# Recognition of an MntA antitoxin by a nanobody

The target was a type VII toxin-antitoxin system MntA family adenylyltransferase antitoxin from an unclassified *Paenibacillus*.

Target sequence: MLLDPSIRQHFMRTASEHRNVRRVFLFGSRAKGDADERSDIDLAVEAPEADEREWLEIMHQLEDFETLLAMDIIRLDEASSSLREVIYKEGQIVYEQPKGETKPDELRQRDHAVKGSD

Starting nanobody, numbered sequentially along the chain: QVQLQESGGGLVQAGGSLRLSCAASGTIDNIRVMGWYRQAPGKERELVASISIDGNTSYADSVKGRFTISRDNAKNTVYLQMNSLKPEDTAVYYCAVARLGPYRPGSYRSYWGQGTQVTVSS

The two are predicted to dock like this:
């Protein structure tokens, strides 16, 4: 993935502060290696249980860093099925929520590990 | 591009009222959510109130019952009516929006105003 490590770390930290963010994907040219220095940052955020207040916070916190690059943020649960399929196939996970932090009463799979690394 | 112009801040005594306005201009179709953030010295920025295009509102617990957010969709303007103001409400207030783009379903961009100072003296 073609993404500045400090920007990647910012996305991971921001996402981890929201219990309703399940995954964050980088997709588009930066995920495929076709990017140049002017390419947008294309993110997809999986947060189907976030209300509009939390969605506003997620977006603005993700964008809260110094850059001249435009960001395009896809709310994954509102994307078309064809776009979701492309993101799942060609995107790269930047953040995935650890299973034990999601719901207190949820049965937990033992083989789940932290999935934030490449 | 969306430009946000805030107004209505100022100095007011505790118990008083202020009304903030934020007018959006530029590419203003599909503004889905508008909100007010505030940041006091030494504190993290806080989402105070938000309103969706459908009129659904949400408030921080610290302002419920005292602040009212409203939206004029025809003018793409959001308002924050602030009543029963307390010294703890002193902060820079920022307007923010989430806009849905026209070409990819679910694609959002956000925009921020420059902020307006609200000072509540005791």

Every structure and outcome described here was predicted by computation, and none was measured.

## CDR3 and the helix around target Met59

The first variant combined p.Tyr108Trp and p.Ser110Leu in the binder's CDR3. Tyr108 had rested against target Trp55, Met59, Arg75 and Glu78, with a hydrogen bond to Glu78 and a backbone bond to Ile73. Ser110 had hydrogen-bonded to target Glu63.

The predicted effect was strongly positive, and this variant became the reference, the design on which further mutations were made and judged. Trp108 kept both hydrogen bonds and the packing with target Trp55 and Met59, while Leu110 settled against Met59 and His60. Covering more nonpolar surface probably outweighed the lost polar contact, although neither mutation could be credited alone.

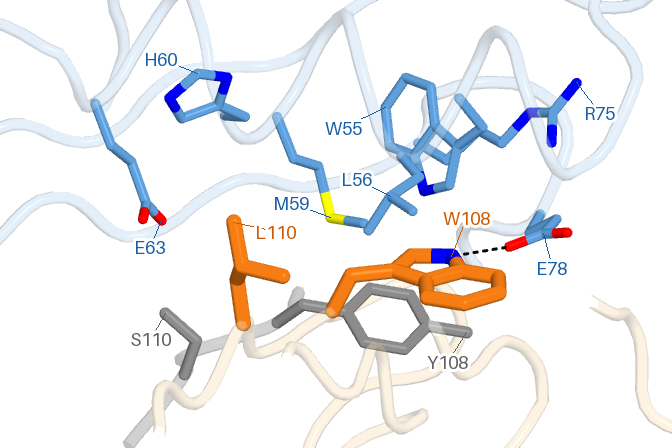
Mutations p.Tyr108Trp and p.Ser110Leu, with old side chains in gray, new ones in orange, and target residues including Trp55, Met59 and His60 in blue. Only one of the repeated predictions is pictured each time, with dashes for its possible hydrogen bonds; the discussion ignores those that don't recur across predictions.

## CDR2 and the middle of CDR3

Next came p.Ser58Gln in CDR2 and p.Gly106Trp in CDR3. Ser58 had lain against target Arg53, and Gly106 had shared a backbone hydrogen bond with target Arg75. The pair was predicted to impair binding severely, and no reliable complex emerged. Glycine permits tight approaches and unusual backbone angles, which tryptophan may have prevented.

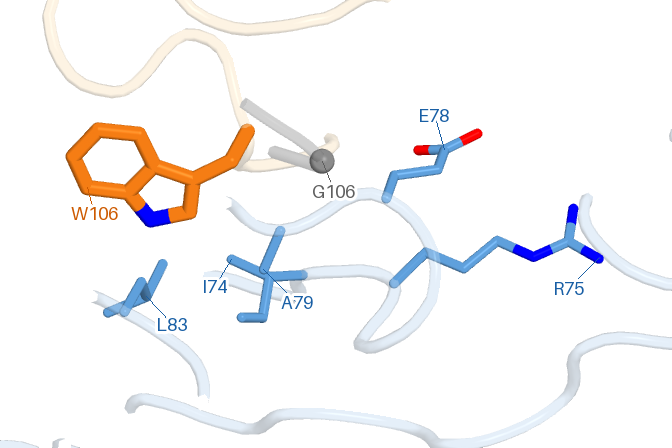
Mutation p.Gly106Trp near target Ile74, Arg75 and Glu78.

Mutations p.Ile53Ser in CDR2 and p.Arg99Gln in CDR3 replaced residues with no consistent target contact. The predicted effect was neutral, and the reference stayed. Ser53 only grazed target Glu52 and Gln99 found no steady partner, suggesting that both positions were peripheral.

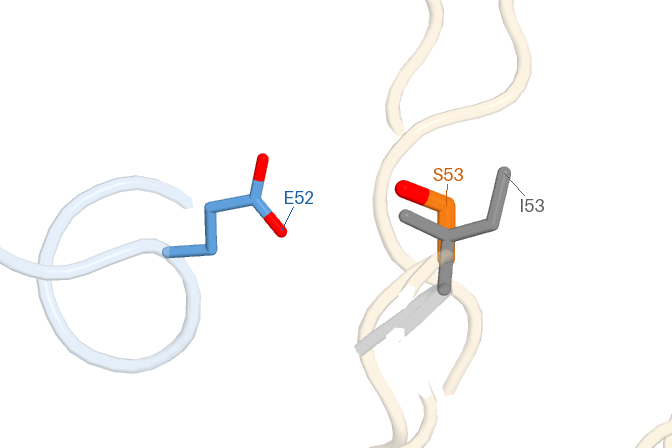
Mutation p.Ile53Ser beside target Glu52.

Another variant paired p.Ser58Asn, facing target Arg53, with p.Pro105Leu, where the CDR3 proline had leaned on target Ala79. Its predicted effect was strongly negative. Asn58 preserved its contact, but Leu105 merely brushed target Ile74 and Leu83, and binder Gly106 lost its backbone bond. Proline's rigid ring may have shaped the loop for that bond.

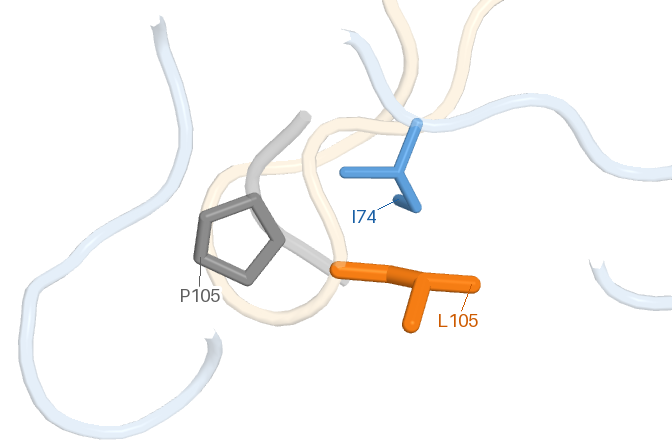
Mutation p.Pro105Leu near target Ile74, with the old binder superimposed on the new pose.

The conservative mutations p.Ser58Thr and p.Arg104Lys altered the serine beside target Arg53 and a CDR3 arginine that touched target Ile74 and formed salt bridges with Asp42 and Asp72. They were predicted to impair binding. All of these contacts survived, leaving the decline unexplained.

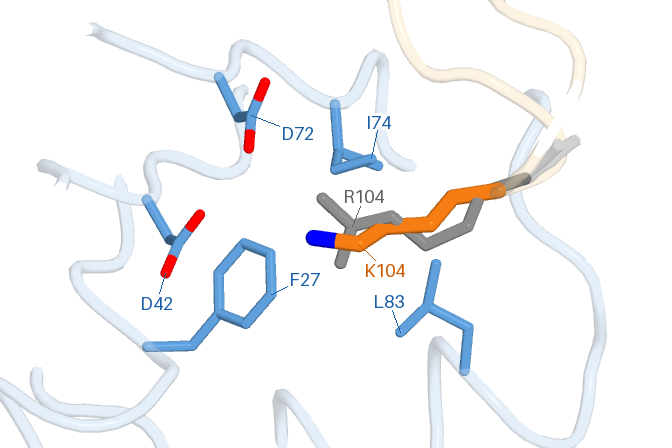
Mutation p.Arg104Lys with target Asp42, Asp72 and Ile74.

Mutation p.Ser52Arg, at a CDR2 serine that skimmed target Glu52, accompanied p.Pro105Trp, at the proline beside target Ala79. The predicted effect was large and negative. Arg52 packed against target Glu52, and Trp105 reached target Phe27, Asp42, Ile74 and Leu83. However, the binder lost its Gly106 backbone bond, the Tyr37 hydrogen bond to target Glu57 and the Arg104 salt bridge to target Asp72. The added packing apparently could not compensate for a disturbed fit.

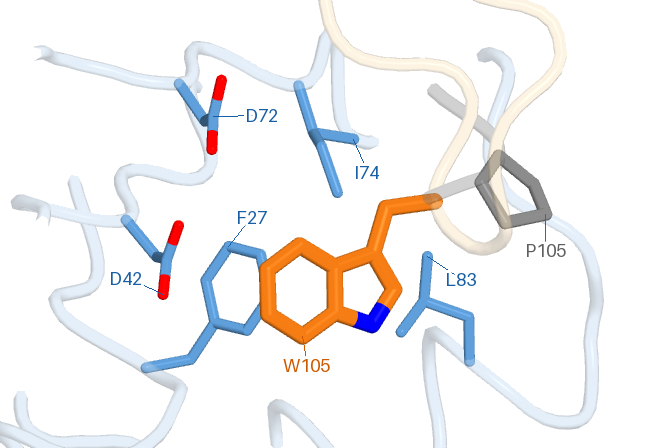
Mutation p.Pro105Trp among target Phe27, Asp42, Ile74 and Leu83, with the old binder superimposed on the new pose.

## CDR3 along the target strand

Within CDR3, p.Gly101Leu changed a residue without a steady partner, and p.Arg109Lys changed one that formed a salt bridge with target Asp72. This variant was predicted to improve binding and became the reference. Leu101 made no lasting contact, Lys109 only grazed target Met71, and binder Arg104 also lost its bridge to Asp72. The contacts did not explain the gain, but they suggested that pairing with this aspartate was dispensable.

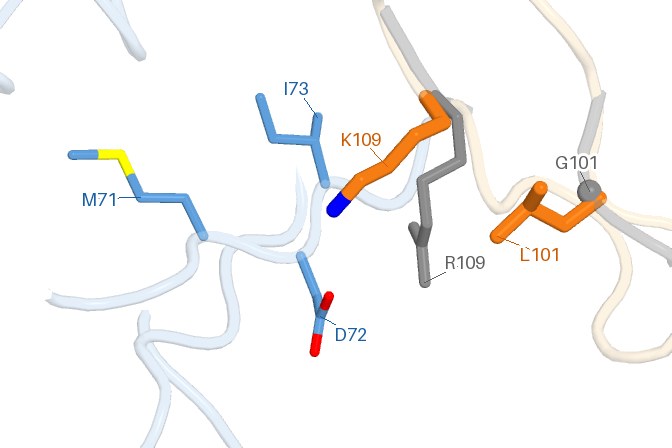
Mutations p.Arg109Lys and p.Gly101Leu with target Met71, Asp72 and Ile73.

The adjacent mutations p.Ser107Met and p.Trp108Phe followed. Ser107 had lightly touched target Ile73 and Ile74. Trp108 had packed against target Trp55, Met59 and Glu78, hydrogen-bonding to Glu78 and the Ile73 backbone. The predicted effect was positive, and both mutations joined the reference.

Met107 lay across target Asp72 and Ile74. Phe108 gave up the hydrogen bond to Glu78 but kept the other contacts and added target Arg75. Elsewhere, binder Arg32 gained a salt bridge to Glu78 and binder Ser52 packed against target Glu52, while Arg104 left target Ile74. A flexible methionine and a smaller ring may together have fitted the strand more closely.

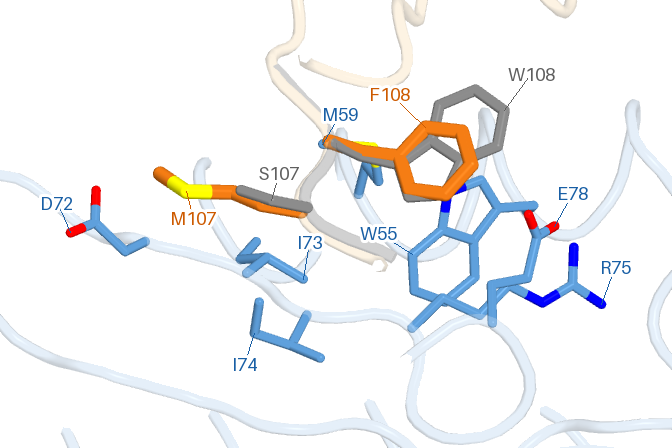
Mutations p.Trp108Phe and p.Ser107Met with target Trp55, Met59, Asp72, Ile74 and Arg75.

Mutations p.Ser52Leu and p.Phe108Asn replaced the serine against target Glu52 and the ring among target Trp55, Met59, Arg75 and Glu78. Together they were predicted to impair binding greatly. Leu52 maintained its contact. Asn108 kept the backbone bond and hydrogen-bonded to Trp55 and Glu78, but no longer packed against Arg75 or Glu78. Polar bonds, which must compete with water, were probably a poor exchange for an aromatic surface.

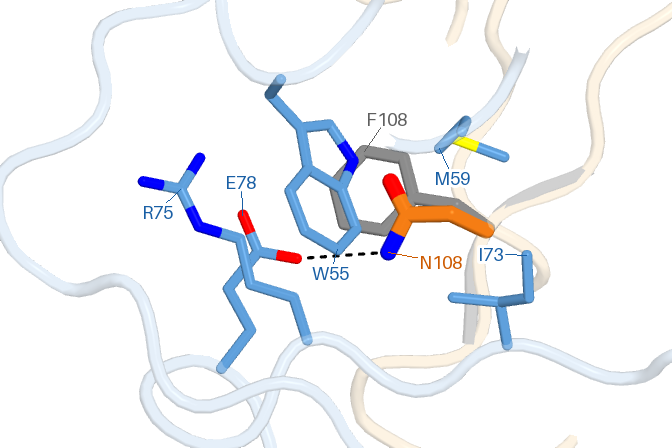
Mutation p.Phe108Asn among target Trp55, Met59, Arg75 and Glu78.

## The three loops and the target helix

In CDR1, p.Arg32Glu reversed a charge that had paired with target Glu52 and Glu78, while p.Val33Arg replaced a valine nestled against target Glu52 and Leu56. The predicted effect was strongly negative, with no dependable binding arrangement. Repulsion between acids and crowding at the valine's site were both plausible causes.

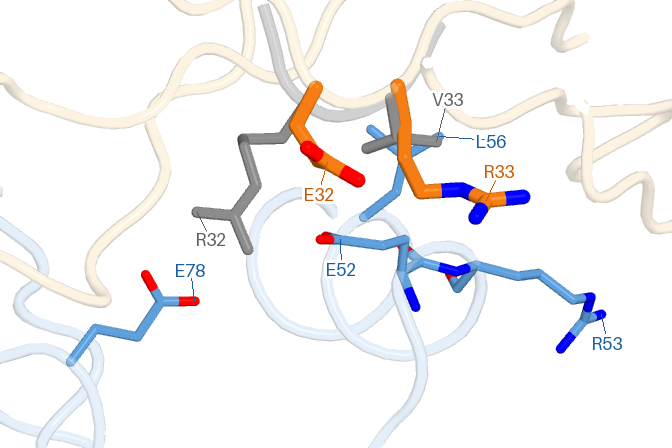
Mutations p.Arg32Glu and p.Val33Arg, overlaid on the reference pose, near target Glu52, Leu56 and Glu78.

In CDR3, p.Gly106Leu altered the glycine bonded to target Arg75, and p.Leu110Tyr altered the leucine against target Met59 and His60. The combination was predicted to impair binding sharply. The nanobody could not be placed with confidence, perhaps because one or both larger side chains lacked room.

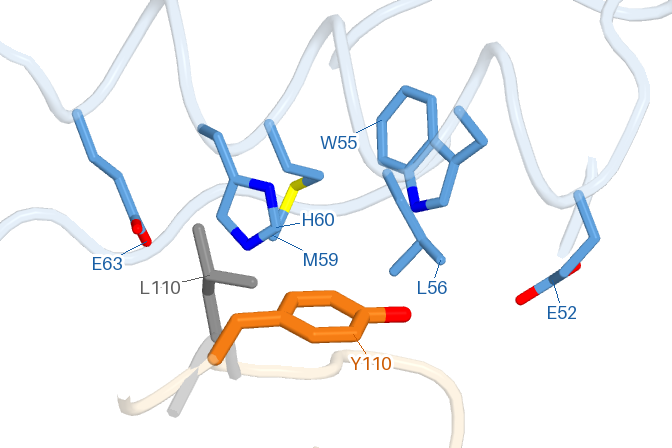
Mutation p.Leu110Tyr near target Leu56, Met59, His60 and Glu63.

Two charges entered CDR2 through p.Ser50Asp and p.Ser58Arg. Ser50 had brushed target Arg53 and Leu56, and Ser58 had packed against Arg53. A large negative effect was predicted, and the complex was uncertain. Asp50 may have been costly to bury, and Arg58 may have been repelled by the target arginine.

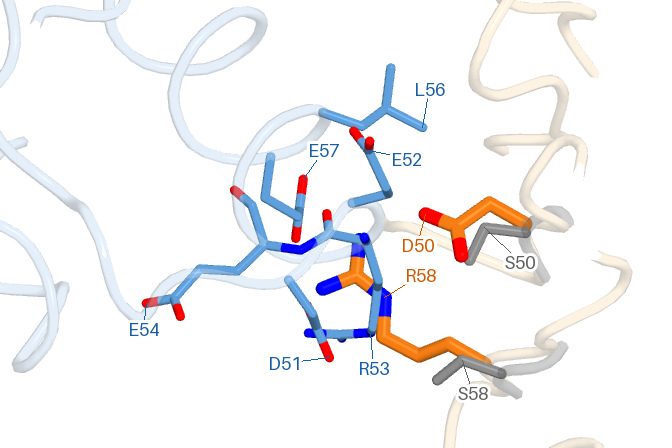
Mutations p.Ser58Arg and p.Ser50Asp, overlaid on the reference pose, near target Arg53 and Leu56.

Mutation p.Ser58Glu put the opposite charge at the position beside target Arg53. It came with p.Gly35Tyr, at a CDR1 glycine that just reached target Leu56. This variant too was predicted to impair binding severely and yielded no trustworthy structure. Tyrosine may have overcrowded the interface, masking any attraction between glutamate and arginine.

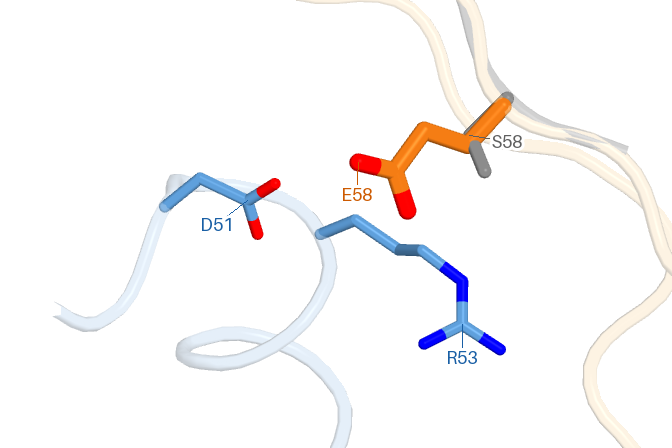
Mutation p.Ser58Glu, overlaid on the reference pose, with target Asp51 and Arg53.

Mutations p.Gly106Tyr and p.Lys109Asn changed the backbone partner of target Arg75 and a lysine that now grazed target Met59. Their predicted effect was strongly negative. As with tryptophan and leucine at binder position 106, no convincing complex formed, which pointed to the loss of glycine as a shared cause.

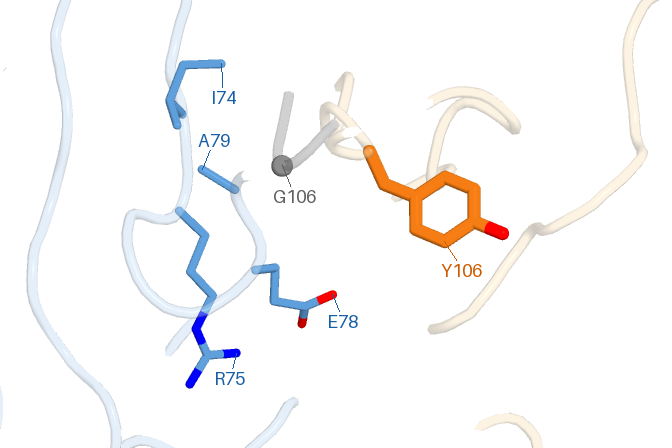
Mutation p.Gly106Tyr, overlaid on the reference pose, beside target Ile74, Arg75 and Ala79.

Another CDR3 variant joined p.Leu100Pro, at a residue marginally touching target Glu78, with p.Phe108Leu, at the ring against target Trp55, Met59, Arg75 and Glu78. It was predicted to impair binding greatly, and its placement was unresolved. Proline could have distorted the loop, and leucine could have underfilled the ring's site.

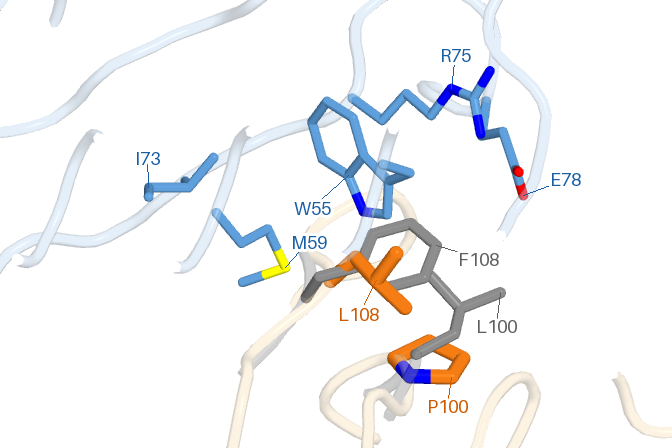
Mutations p.Phe108Leu and p.Leu100Pro, overlaid on the reference pose, with target Trp55, Met59 and Glu78.

## Around target Glu52, Leu56 and Glu78

Mutation p.Arg32Glu again removed the salt-bridge partner of target Glu52 and Glu78, this time alongside p.Ala96Ser, at a CDR3 alanine that skimmed target Leu56. The predicted effect was large and negative. Ser96 gained a hydrogen bond to target His60, but Glu32 sat close to Glu78. Exchanging attraction for repulsion was the likeliest explanation.

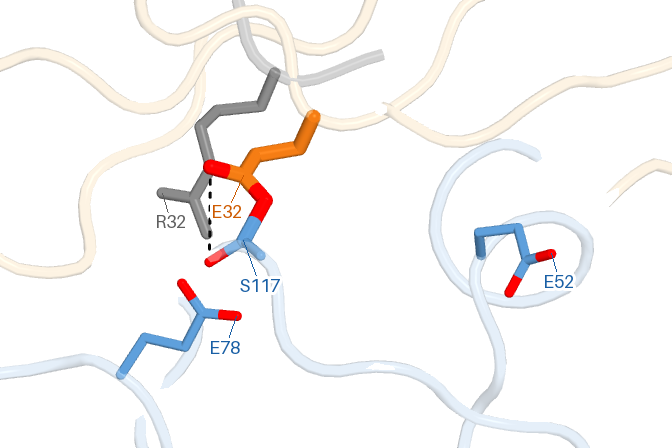
Mutation p.Arg32Glu with target Glu52 and Glu78.

Mutations p.Ser50Gly and p.Leu100Tyr affected light contacts, the former with target Arg53 and Leu56 and the latter with target Glu78. They were predicted to impair binding substantially. Gly50 made no steady contact, Tyr100 still only brushed Glu78, and binder Tyr37 stopped packing against target Glu57. These modest changes did not account for so large an effect.

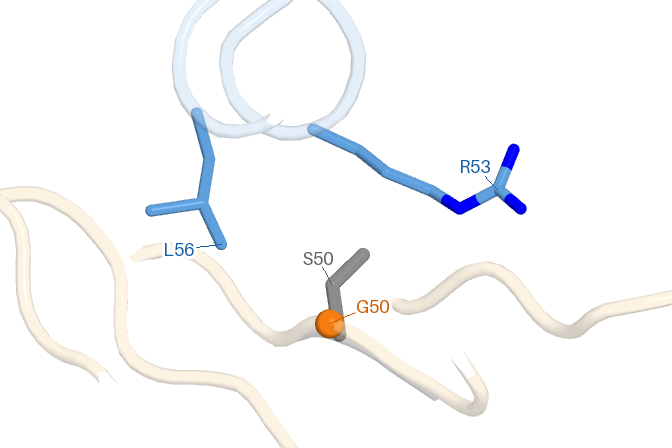
Mutation p.Ser50Gly near target Arg53 and Leu56.

With p.Arg32Tyr and p.Leu110Phe, aromatic rings replaced the arginine bridging target Glu52 and Glu78 and the leucine on target Met59 and His60. The predicted effect was strongly negative despite new contacts. Tyr32 packed against target Glu52 and Trp55 and hydrogen-bonded to Arg75, while Phe110 added target Leu56. The missing Arg32 salt bridges may have mattered more, together with the loss of binder Tyr37's packing against target Glu57 and the approach of binder Asp54 to target Glu52.

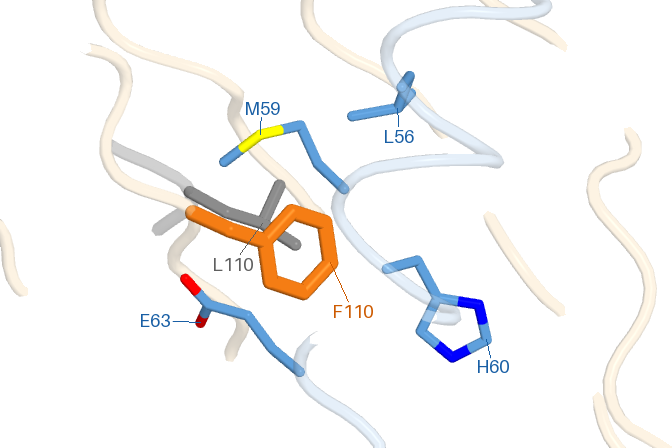
Mutation p.Leu110Phe with target Leu56, Met59, His60 and Glu63.

Mutation p.Val33Phe enlarged the residue against target Glu52 and Leu56, and p.Ser52Ala removed the hydroxyl from the serine against Glu52. The pair was predicted to impair binding severely. Phe33 kept both partners, Ala52 made only slight contact, and binder Tyr37 again lost its packing with target Glu57. The larger ring may have shifted the nanobody on the helix.

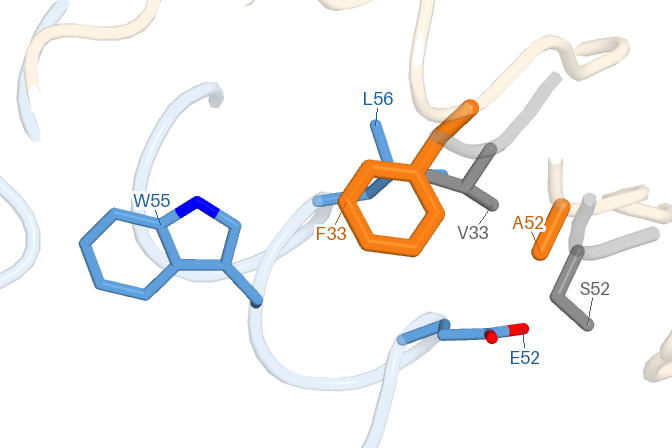
Mutations p.Val33Phe and p.Ser52Ala with target Glu52, Trp55 and Leu56.

## The interface as a whole

The best design carried p.Gly101Leu, p.Ser107Met, p.Tyr108Phe, p.Arg109Lys and p.Ser110Leu, all in CDR3. Together they were predicted to improve binding greatly over the starting nanobody, and the interface was modelled with confidence.

Final sequence: QVQLQESGGGLVQAGGSLRLSCAASGTIDNIRVMGWYRQAPGKERELVASISIDGNTSYADSVKGRFTISRDNAKNTVYLQMNSLKPEDTAVYYCAVARLLPYRPGMFKLYWGQGTQVTVSS

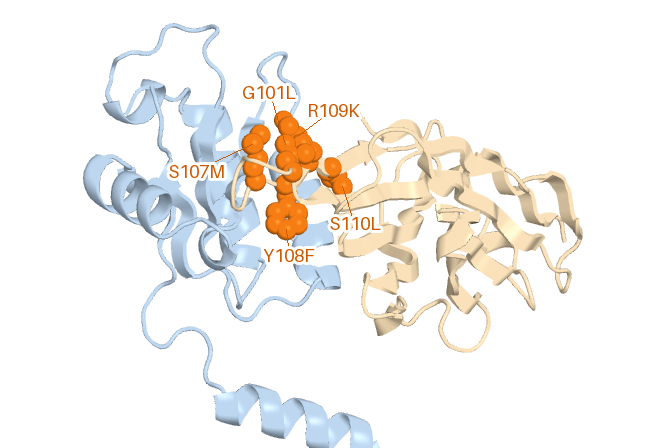
The final complex, with the target in pale blue, the binder in pale orange and side chains that differ from the start as orange spheres.

The predictions favored a CDR3 that bonded to the target strand through its backbone and packed nonpolar side chains around those bonds. Gly106 and Phe108 paired with target Arg75 and Ile73, Met107 covered the strand, and Leu110 met the helix at Met59 and His60. Position 108 did best with an aromatic ring and did not require a side-chain hydrogen bond. Pro105 appeared to support the loop's shape.

Outside CDR3, the predictions favored a positive Arg32 between target Glu52 and Glu78, a compact Val33, and small residues at binder positions 35, 50, 52 and 58. Framework residues Tyr37, Arg45, Leu47 and Trp112 also contacted the helix but were never varied.

Because mutations always came in pairs, each individual preference remained an inference. The predictions argued against replacing Pro105 or Gly106, removing the ring at 108 or the positive charge at 32, and adding bulk or charge at the small CDR1 and CDR2 positions facing the helix.